A binder for this site on a eukaryotic glutathione peroxidase must cover mixed chemistry. Leucine and isoleucine side chains lie among lysines and aspartates, on a surface formed by helices and a strand, with the N-terminal segment nearby. The problem is to shield the nonpolar groups from water without leaving the charges short of partners. All structures and outcomes here are computational predictions, and none has been measured.

Target: MLAHGARAFRTNSRFFLPFTLFSSSANAQSSNPSARQLREMSVKNRVESTISENKVVVFSKSYCPYCRRAKSLFATEFPETEVTVVELDEDSEGSDIQAYLAQKTGQSTVPNIFINQKHIGGSDDLAGLNRVGGVKKLLL

Starting minibinder: MSEEELAELIRKAVAEELLKRYNVKAESAYIQIVKLEEGGYIRVRFFALRDKPGGKWDMYEIIMEFKLEGDKLKFVKVLAEETESQ

Backbone model:
């Protein structure tokens, strides 16, 4: 059996869906969204703003070794780069954020890394892109 | 065939199409996702970097489809391509 995130034969099975789905109707007639719908819209807006407003975003869990490895890569190889970290285990919306990220990217795991609004993936993906010089290019 | 053998076929097939279509060497690319589909189809998502004059660059985000026929991997098509540039 193939391990997650390791092998050419098994990867995340989702293809990216149309991205224009974020343009929900601005023509709200008599809509009365539930508390759940309001939380989901708020989480969506927060995640998208975080990604758009920050060069590097790492969605993380504070105890996760792979998350520490990703943060360490930035700290050691790109020390002048500001890295925005969202610790999902310490955030009241953490579960909802992780669920939204899974819907948005097809990745349900942490670290979940964005550079210059582009979804990079997890720790191994960051390391792989770094080996080919892609991280430096996206940062500058 | 083994996982390792298939992974090597995929790396070679992607490298060939990268050079042919984008004039990009395999050393400037990273394969992110490999998805095995029914009928021996394989979809590969990868990043590829191309340097340009003046310190500028393109970064391609590409999904390619291949077909496994026996022990050979045949290119089918590019399913998606996005480009980031500086």
């Amino acid at each position: 059996m193939l391990a997650h995130g390791a092998r050419a034969f098994r990867t995340n099975s989702r293809f990216f869906l149309p991205f224009t789905l974020f343009s929900s109707s601005a023509n709200a007639q008599s809509s009365n969204p539930s508390a759940r719908q309001l939380r989901e819209m708020s989480v969506k807006n927060r995640v998208e703003s975080t990604i758009s407003e920050n060069k590097v975003v790492v969605f993380s869990k504070s105890y996760c070794p792979y998350c520490r490895r990703a943060k360490s890569l930035f700290a050691t190889e790109f020390p002048e780069t500001e890295v925005t970290v969202v610790e999902l285990d310490e955030d009241s919306e953490g579960s909802d954020i992780q669920a939204y990220l899974a819907q948005k990217t097809g990745q349900s795991t942490v670290p979940n890394i964005f550079i210059n609004q582009k979804h990079i993936g997890g720790s191994d993906d960051l390391a792989g892109l770094n080996r080919v010089g892609g991280v430096k290019k996206l940062l500058l | 065939m083994s996982e390792e053998e298939l992974a090597e076929l995929i790396r070679k097939a992607v490298a060939e199409e990268l050079l042919k279509r984008y004039n990009v060497k395999a050393e400037s690319a990273y394969i992110q996702i490999v998805k095995l589909e029914e009928g021996g189809y394989i979809r590969v998502r990868f990043f590829a970097l191309r340097d340009k004059p003046g310190g500028k660059w393109d970064m391609y985000e590409i999904i390619m489809e291949f077909k496994l026929e026996g022990d050979k991997l045949k290119f089918v098509k590019v399913l998606a391509e996005e480009t980031e540039s500086q």

The binder has a helix and four strands. Each candidate mutates the parent, the best design so far, and is compared with it. Mutated residues are always the binder's, and the residues they touch are the target's.

## Candidate 1: Q32S, L36Y, R45Y

On the binder's first strand, Q32 hydrogen-bonds to the backbone of I120, while L36 has no steady contact. R45, on the second, rests against F16. The candidate ranks worse, and its placement is uncertain. Serine may be too short to reach I120, though any of the three mutations could be responsible.

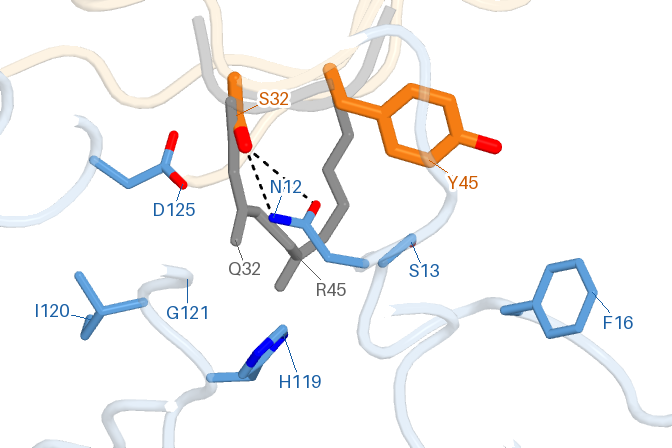
Q32S and R45Y near target I120 and F16, with old side chains gray, new ones orange and target residues blue. In every panel, a dashed line is a polar contact in that particular model; the discussion ignores those that don't recur across predictions.

## Candidate 2: L36F, E61N

L36 lacks a regular partner, whereas E61, on the third strand, forms a salt bridge with K118. This pair ranks worse and yields no reliable pose. Neutral asparagine cannot balance the lysine's charge, a plausible cost.

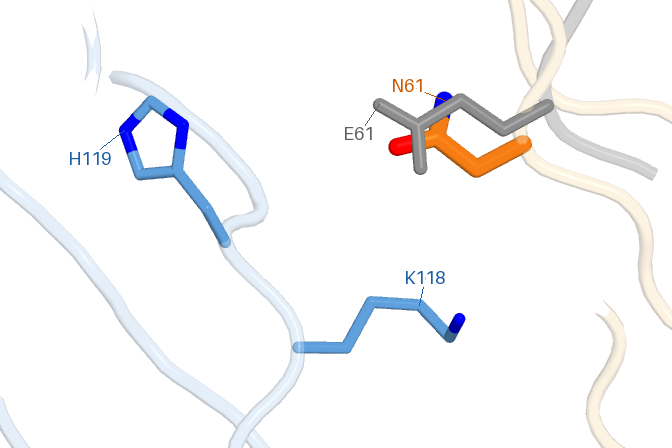
E61N beside target K118 and H119.

## Candidate 3: Y30M, D51Q

Y30, on the first strand, lies against D125 and G128 and hydrogen-bonds to D125. D51, on the second, pairs with K137. The result ranks worse, again without a dependable placement. Losing the hydroxyl, the ring or the negative charge could each explain it.

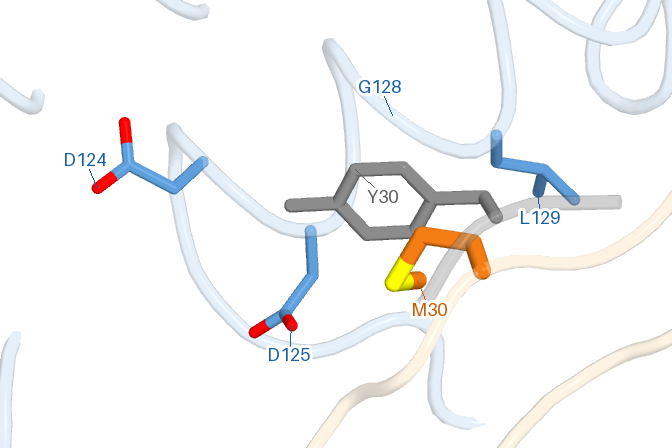
Y30M near target D124, D125, G128 and L129.

## Candidate 4: R11E, E61D

R11, in the binder's helix, makes no lasting contact, and E61 bridges to K118. The candidate ranks better and becomes the parent. E11 grazes A8, and D61 keeps the salt bridge. Binder R45 gains a hydrogen bond to the H119 backbone, while binder E84 loses one to N116. Set beside candidate 2, this suggests that charge matters more than length at position 61.

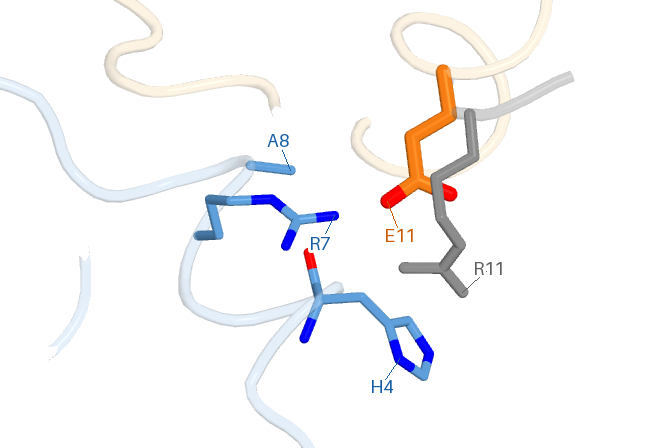
R11E near target H4, R7 and A8.

## Candidate 5: Q32R, I33S

Q32 bonds to the I120 backbone and packs against I120 and D125; neighboring I33 touches F16. The pair ranks better and is carried forward. In a shifted pose, R32 keeps the backbone bond and adds a salt bridge to D125, which binder Y30 releases. S33 has no steady partner. Arginine's ability to serve both a backbone carbonyl and a carboxylate may explain the gain.

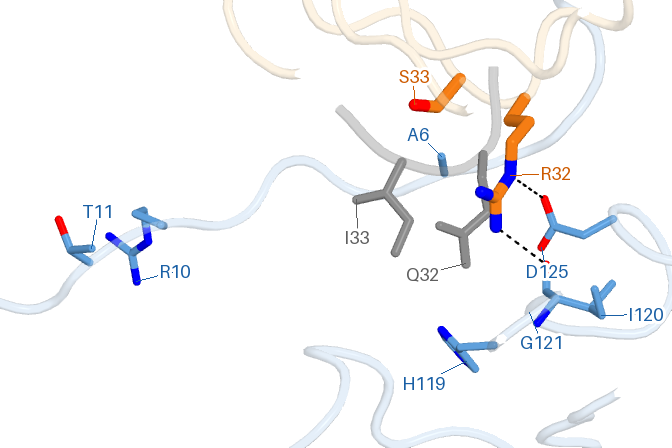
Q32R and I33S with target residues including A6, I120 and D125.

## Candidate 6: S28K, L36F, E84I

S28, in a loop, brushes V132, and L36 has no stable contact. E84, on the fourth strand, only grazes K118 and L138. Ranking better, this candidate becomes the parent. K28 hydrogen-bonds to the V132 backbone, and I84 packs against K118 and L138, while F36 remains unengaged. Lysine's reach and isoleucine's nonpolar surface probably help, although their shares cannot be separated.

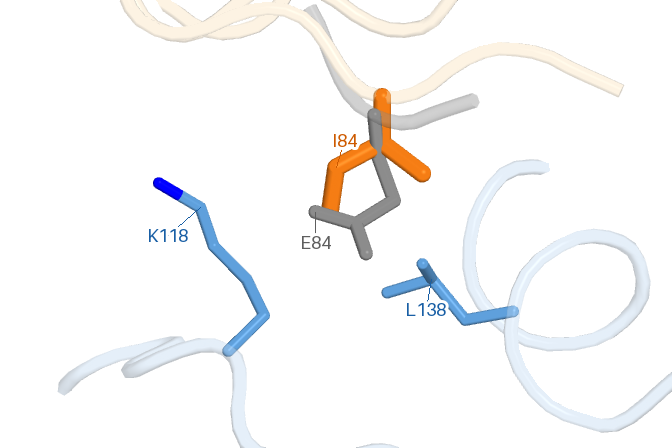
E84I beside target K118 and L138.

## Candidate 7: A29N, R45A

A29, at the start of the first strand, lightly touches V132, and R45 sits near the like-charged R14. The combination ranks worse. N29 adds no contact and A45 has none. The binder shifts, losing K28's hydrogen bond and R32's links to I120 and D125, which may outweigh any relief from repulsion.

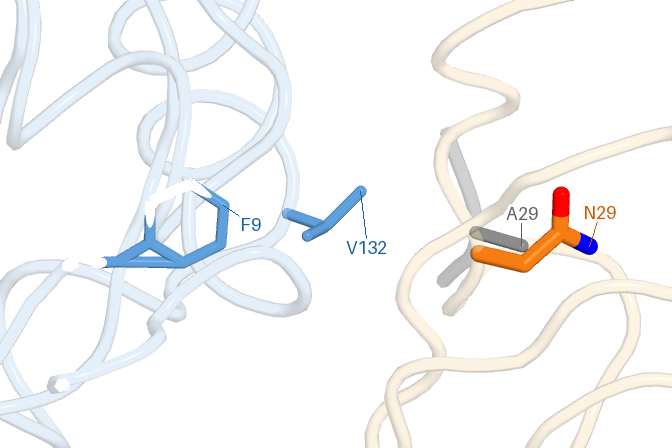
A29N near target F9 and V132.

## Candidate 8: A29G, L49F

A29 grazes V132, while L49, on the second strand, packs against G133 and K137. This candidate ranks far worse. F49 touches more residues (L129, V132, G134 and K137), but the pose moves, binder K28 loses its bond and binder R32 approaches the like-charged K118. The ring may be too bulky, or glycine may loosen the strand.

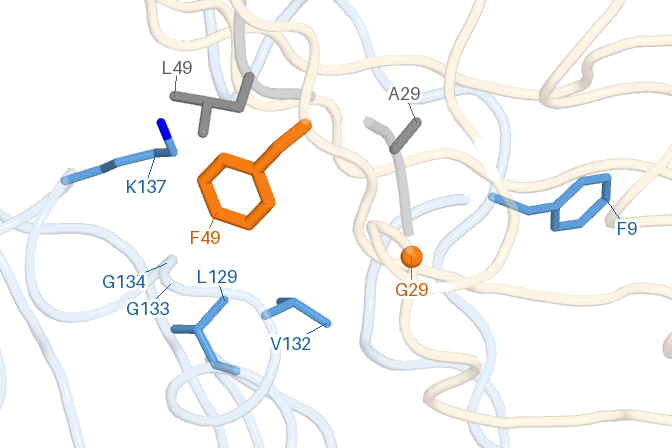
L49F and A29G with target residues including L129, V132 and K137.

## Candidate 9: K28R, E82Y

K28 bonds to the V132 backbone. E82, on the fourth strand, packs and forms a salt bridge with K118. The pair ranks far worse. R28 preserves the bond, but Y82 offers only packing, and binder I84 slips off L138. The missing negative charge is the likelier cause.

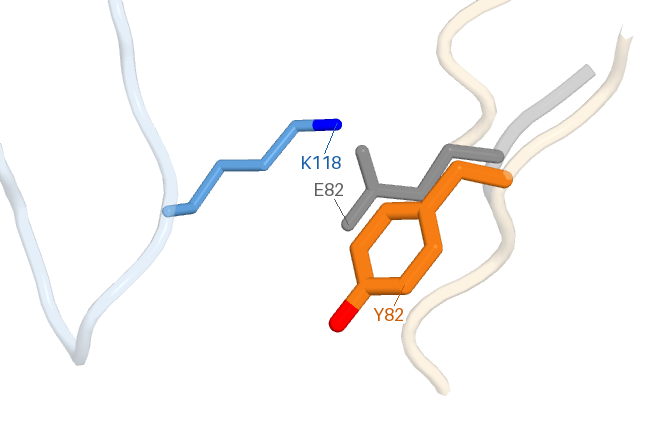
E82Y beside target K118.

## Candidate 10: R32H, F47M

R32 bonds to N12 and the I120 backbone and pairs with D125. F47, on the second strand, covers I120, D125 and L129. The outcome ranks far worse. In an altered pose, H32 keeps the I120 bond without the salt bridge, and M47 makes only glancing contacts. Mostly neutral histidine and flexible methionine seem poor substitutes for a positive charge and a broad ring.

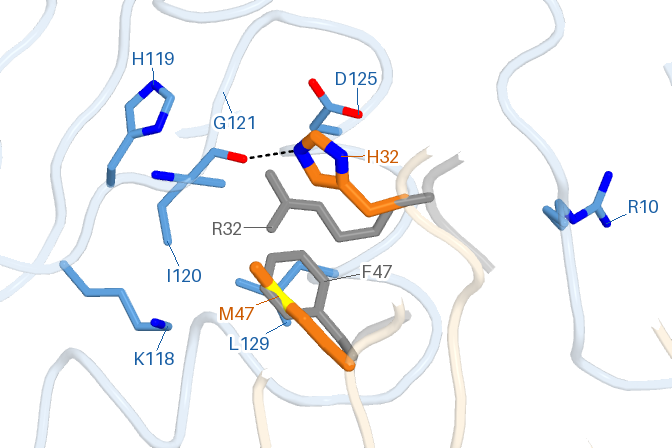
R32H and F47M near target I120, D125 and L129.

## Candidate 11: K35G, M59L

K35, on the first strand, brushes R14, and M59, on the third, packs against L129 and L138. The candidate ranks better and replaces the parent. The pose shifts, G35 has no steady contact, and L59 keeps both leucine partners. Contacts do not clearly explain the gain; a less flexible side chain at 59 or less positive charge near R14 might contribute.

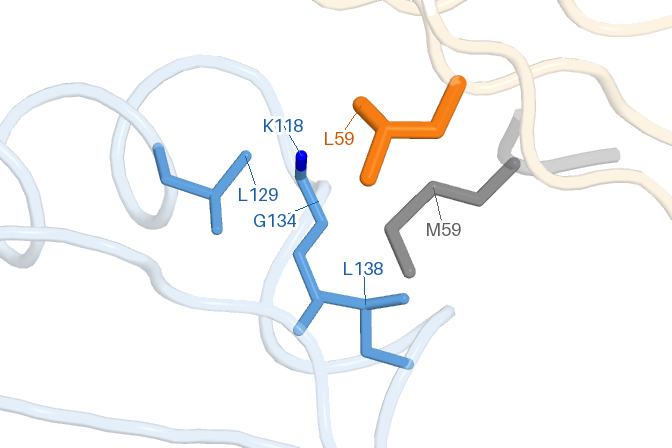
M59L among target K118, L129, G134 and L138.

## Candidate 12: R32Q, F47M

R32 links the I120 backbone and D125, and F47 spans I120, D125 and L129. Together the mutations rank far worse. Q32 retains just the backbone bond and M47 just L129. Binder Y30 regains D125, evidently without compensating. As in candidate 10, salt bridge and ring disappear together, so neither alone can be blamed.

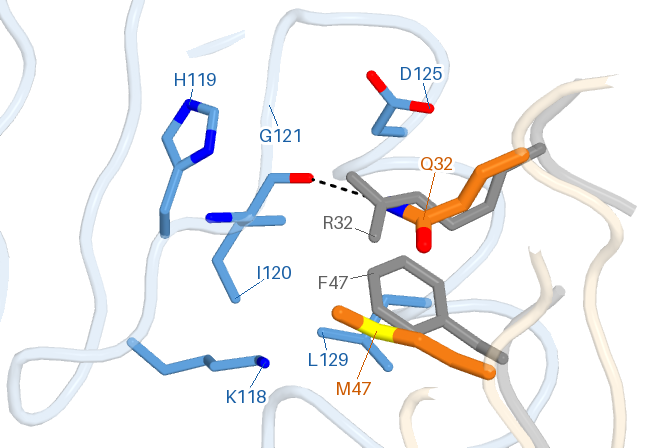
R32Q and F47M with target residues including I120, D125 and L129.

## Candidate 13: E37L, R43K

E37, on the first strand, grazes R10; R43, on the second, has no regular partner. The ranking is about the same, so the parent stays. The pose moves, but neither new residue engages the target, suggesting that both positions are peripheral.

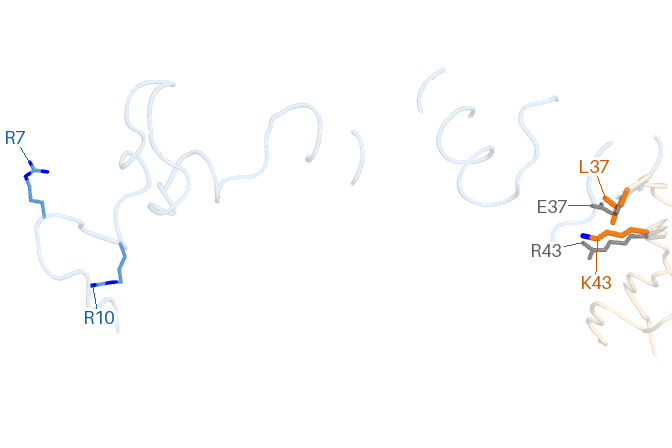
E37L and R43K near target R7 and R10.

## Candidate 14: V34I, F36Y

Neither first-strand residue touches the target consistently. The candidate ranks about level with the parent, which is retained. I34 packs against A6 and Y36 against A8, with new backbone hydrogen bonds to R7 and F9. Extra contact with the target's possibly mobile N-terminal segment seems to count for little.

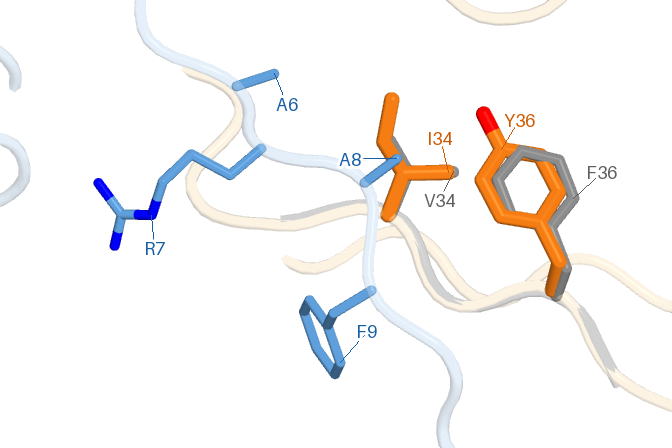
V34I and F36Y beside target A6 through F9, with the old binder laid onto the new pose.

## Candidate 15: A29D, R32W

A29 skims R131 and V132, while R32 holds I120 and D125. This pair ranks worse. D29 only brushes R131, W32 finds no steady partner, and binder K28 and Y30 lose their backbone bonds as the pose shifts. Tryptophan cannot supply arginine's charge, though D29 may also contribute.

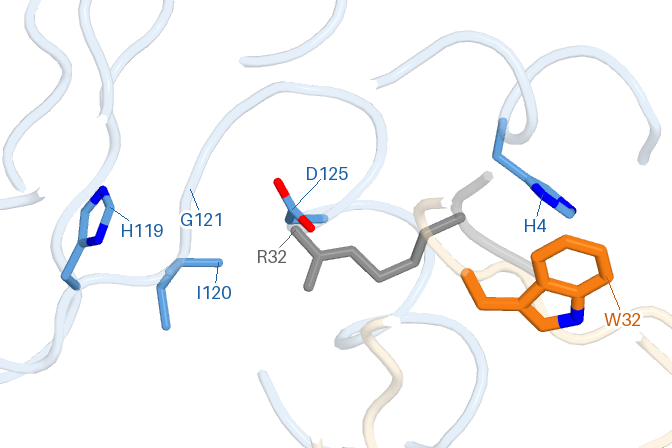
R32W near target H119, I120 and D125.

## Candidate 16: S33I, E37L

S33 and E37 lightly touch A6 and R10, respectively. The candidate ranks worse. Neither replacement makes lasting contact, and in the shifted pose binder K28 and R32 lose their bonds to V132 and I120. Since E37L appeared harmless in candidate 13, suspicion falls on isoleucine at 33.

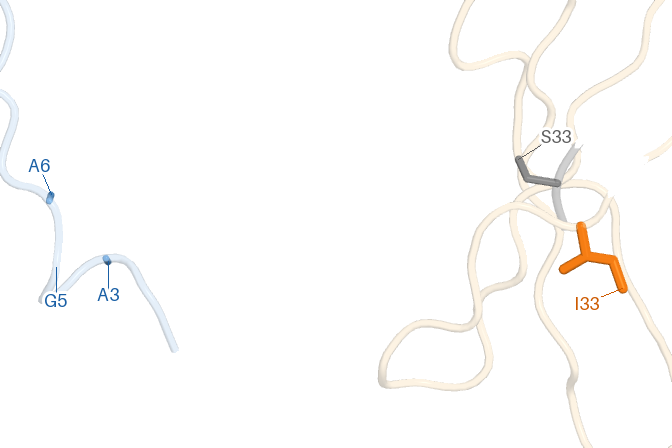
S33I near target A3, G5 and A6.

## Candidate 17: F47Q, W57P

F47 covers I120, D125 and L129, and W57, on the third strand, lies against K137. The result ranks far worse, with no trustworthy pose. Both aromatic surfaces are gone, and proline, lacking a backbone NH, may also disrupt the sheet.

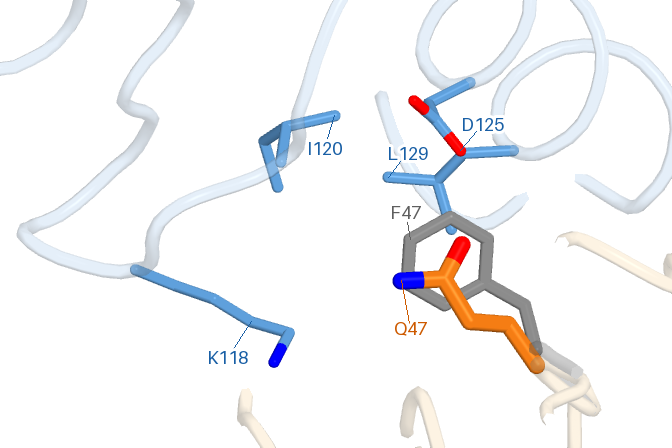
F47Q near target K118, I120, D125 and L129, with the variant laid onto the earlier design's pose.

## Candidate 18: G35W, W57V

G35 has no steady partner, and W57 packs against K137. This combination ranks far worse. W35 remains unengaged and V57 still touches K137, but the binder shifts toward contacts with F9, and its L49 leaves G133. Valine probably covers the lysine's long chain less well, though added bulk at 35 could also matter.

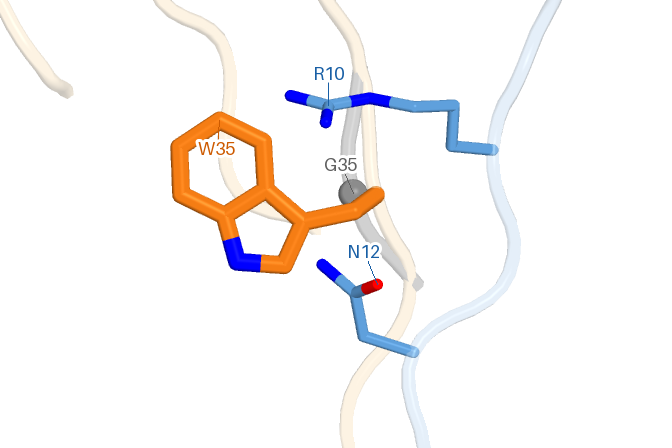
G35W near target R10 and N12, with the old binder laid onto the new pose.

## Candidate 19: S33D, E37D

S33 grazes A6, and E37 grazes R10. The ranking is essentially unchanged, and the parent stays. In a shifted pose, D33 packs against A8 and bonds to the F9 backbone, while D37 has no steady contact. Again, added N-terminal contacts bring no evident benefit.

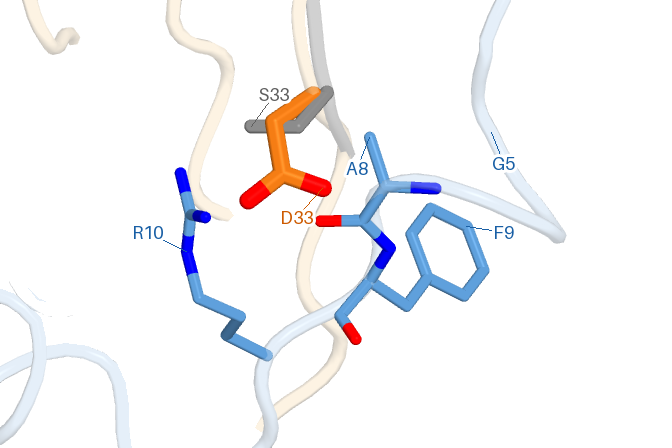
S33D near target G5, A8, F9 and R10, with the old binder laid onto the new pose.

## What the target favors

The best design is candidate 11, which ranks far better than the start and has a confidently predicted interface. It carries R11E, S28K, Q32R, I33S, K35G, L36F, M59L, E61D and E84I.

Final sequence: MSEEELAELIEKAVAEELLKRYNVKAEKAYIRSVGFEEGGYIRVRFFALRDKPGGKWDLYDIIMEFKLEGDKLKFVKVLAEETISQ

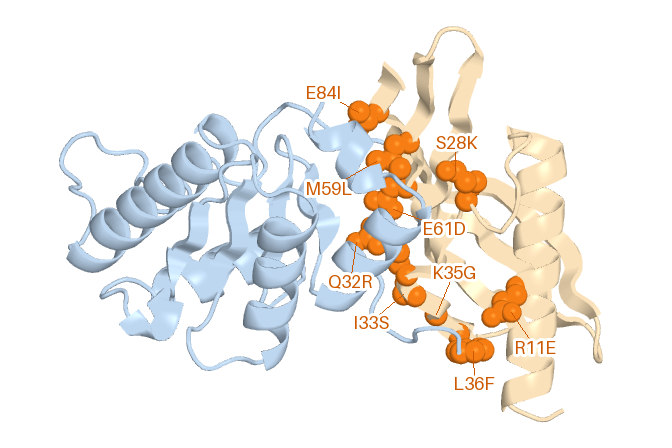
The final complex, with the target pale blue, the binder pale orange and side chains that differ from the start as orange spheres.

The predictions favor a sheet with a nonpolar center: binder F47 over target I120 and L129, L59 against L129 and L138, and I84 against L138 and K118. Around it, the target's charges are met by opposite ones. Binder R32 pairs with D125 while bonding to the I120 backbone, D61 and E82 flank K118, and D51 pairs with K137, against which L49 and W57 pack. Binder K28 and Y30 add hydrogen bonds to the backbones of V132 and D124.

Because mutations came in groups, these preferences are inferences. The predictions disfavor neutralizing the charged partners, giving up the rings at binder positions 30, 47 and 57, replacing A29, or adding hydrophobic bulk at 33, 35 or 49. Extra contacts with the target's N-terminal segment appear less valuable than preserving the central packing and the salt bridges around it.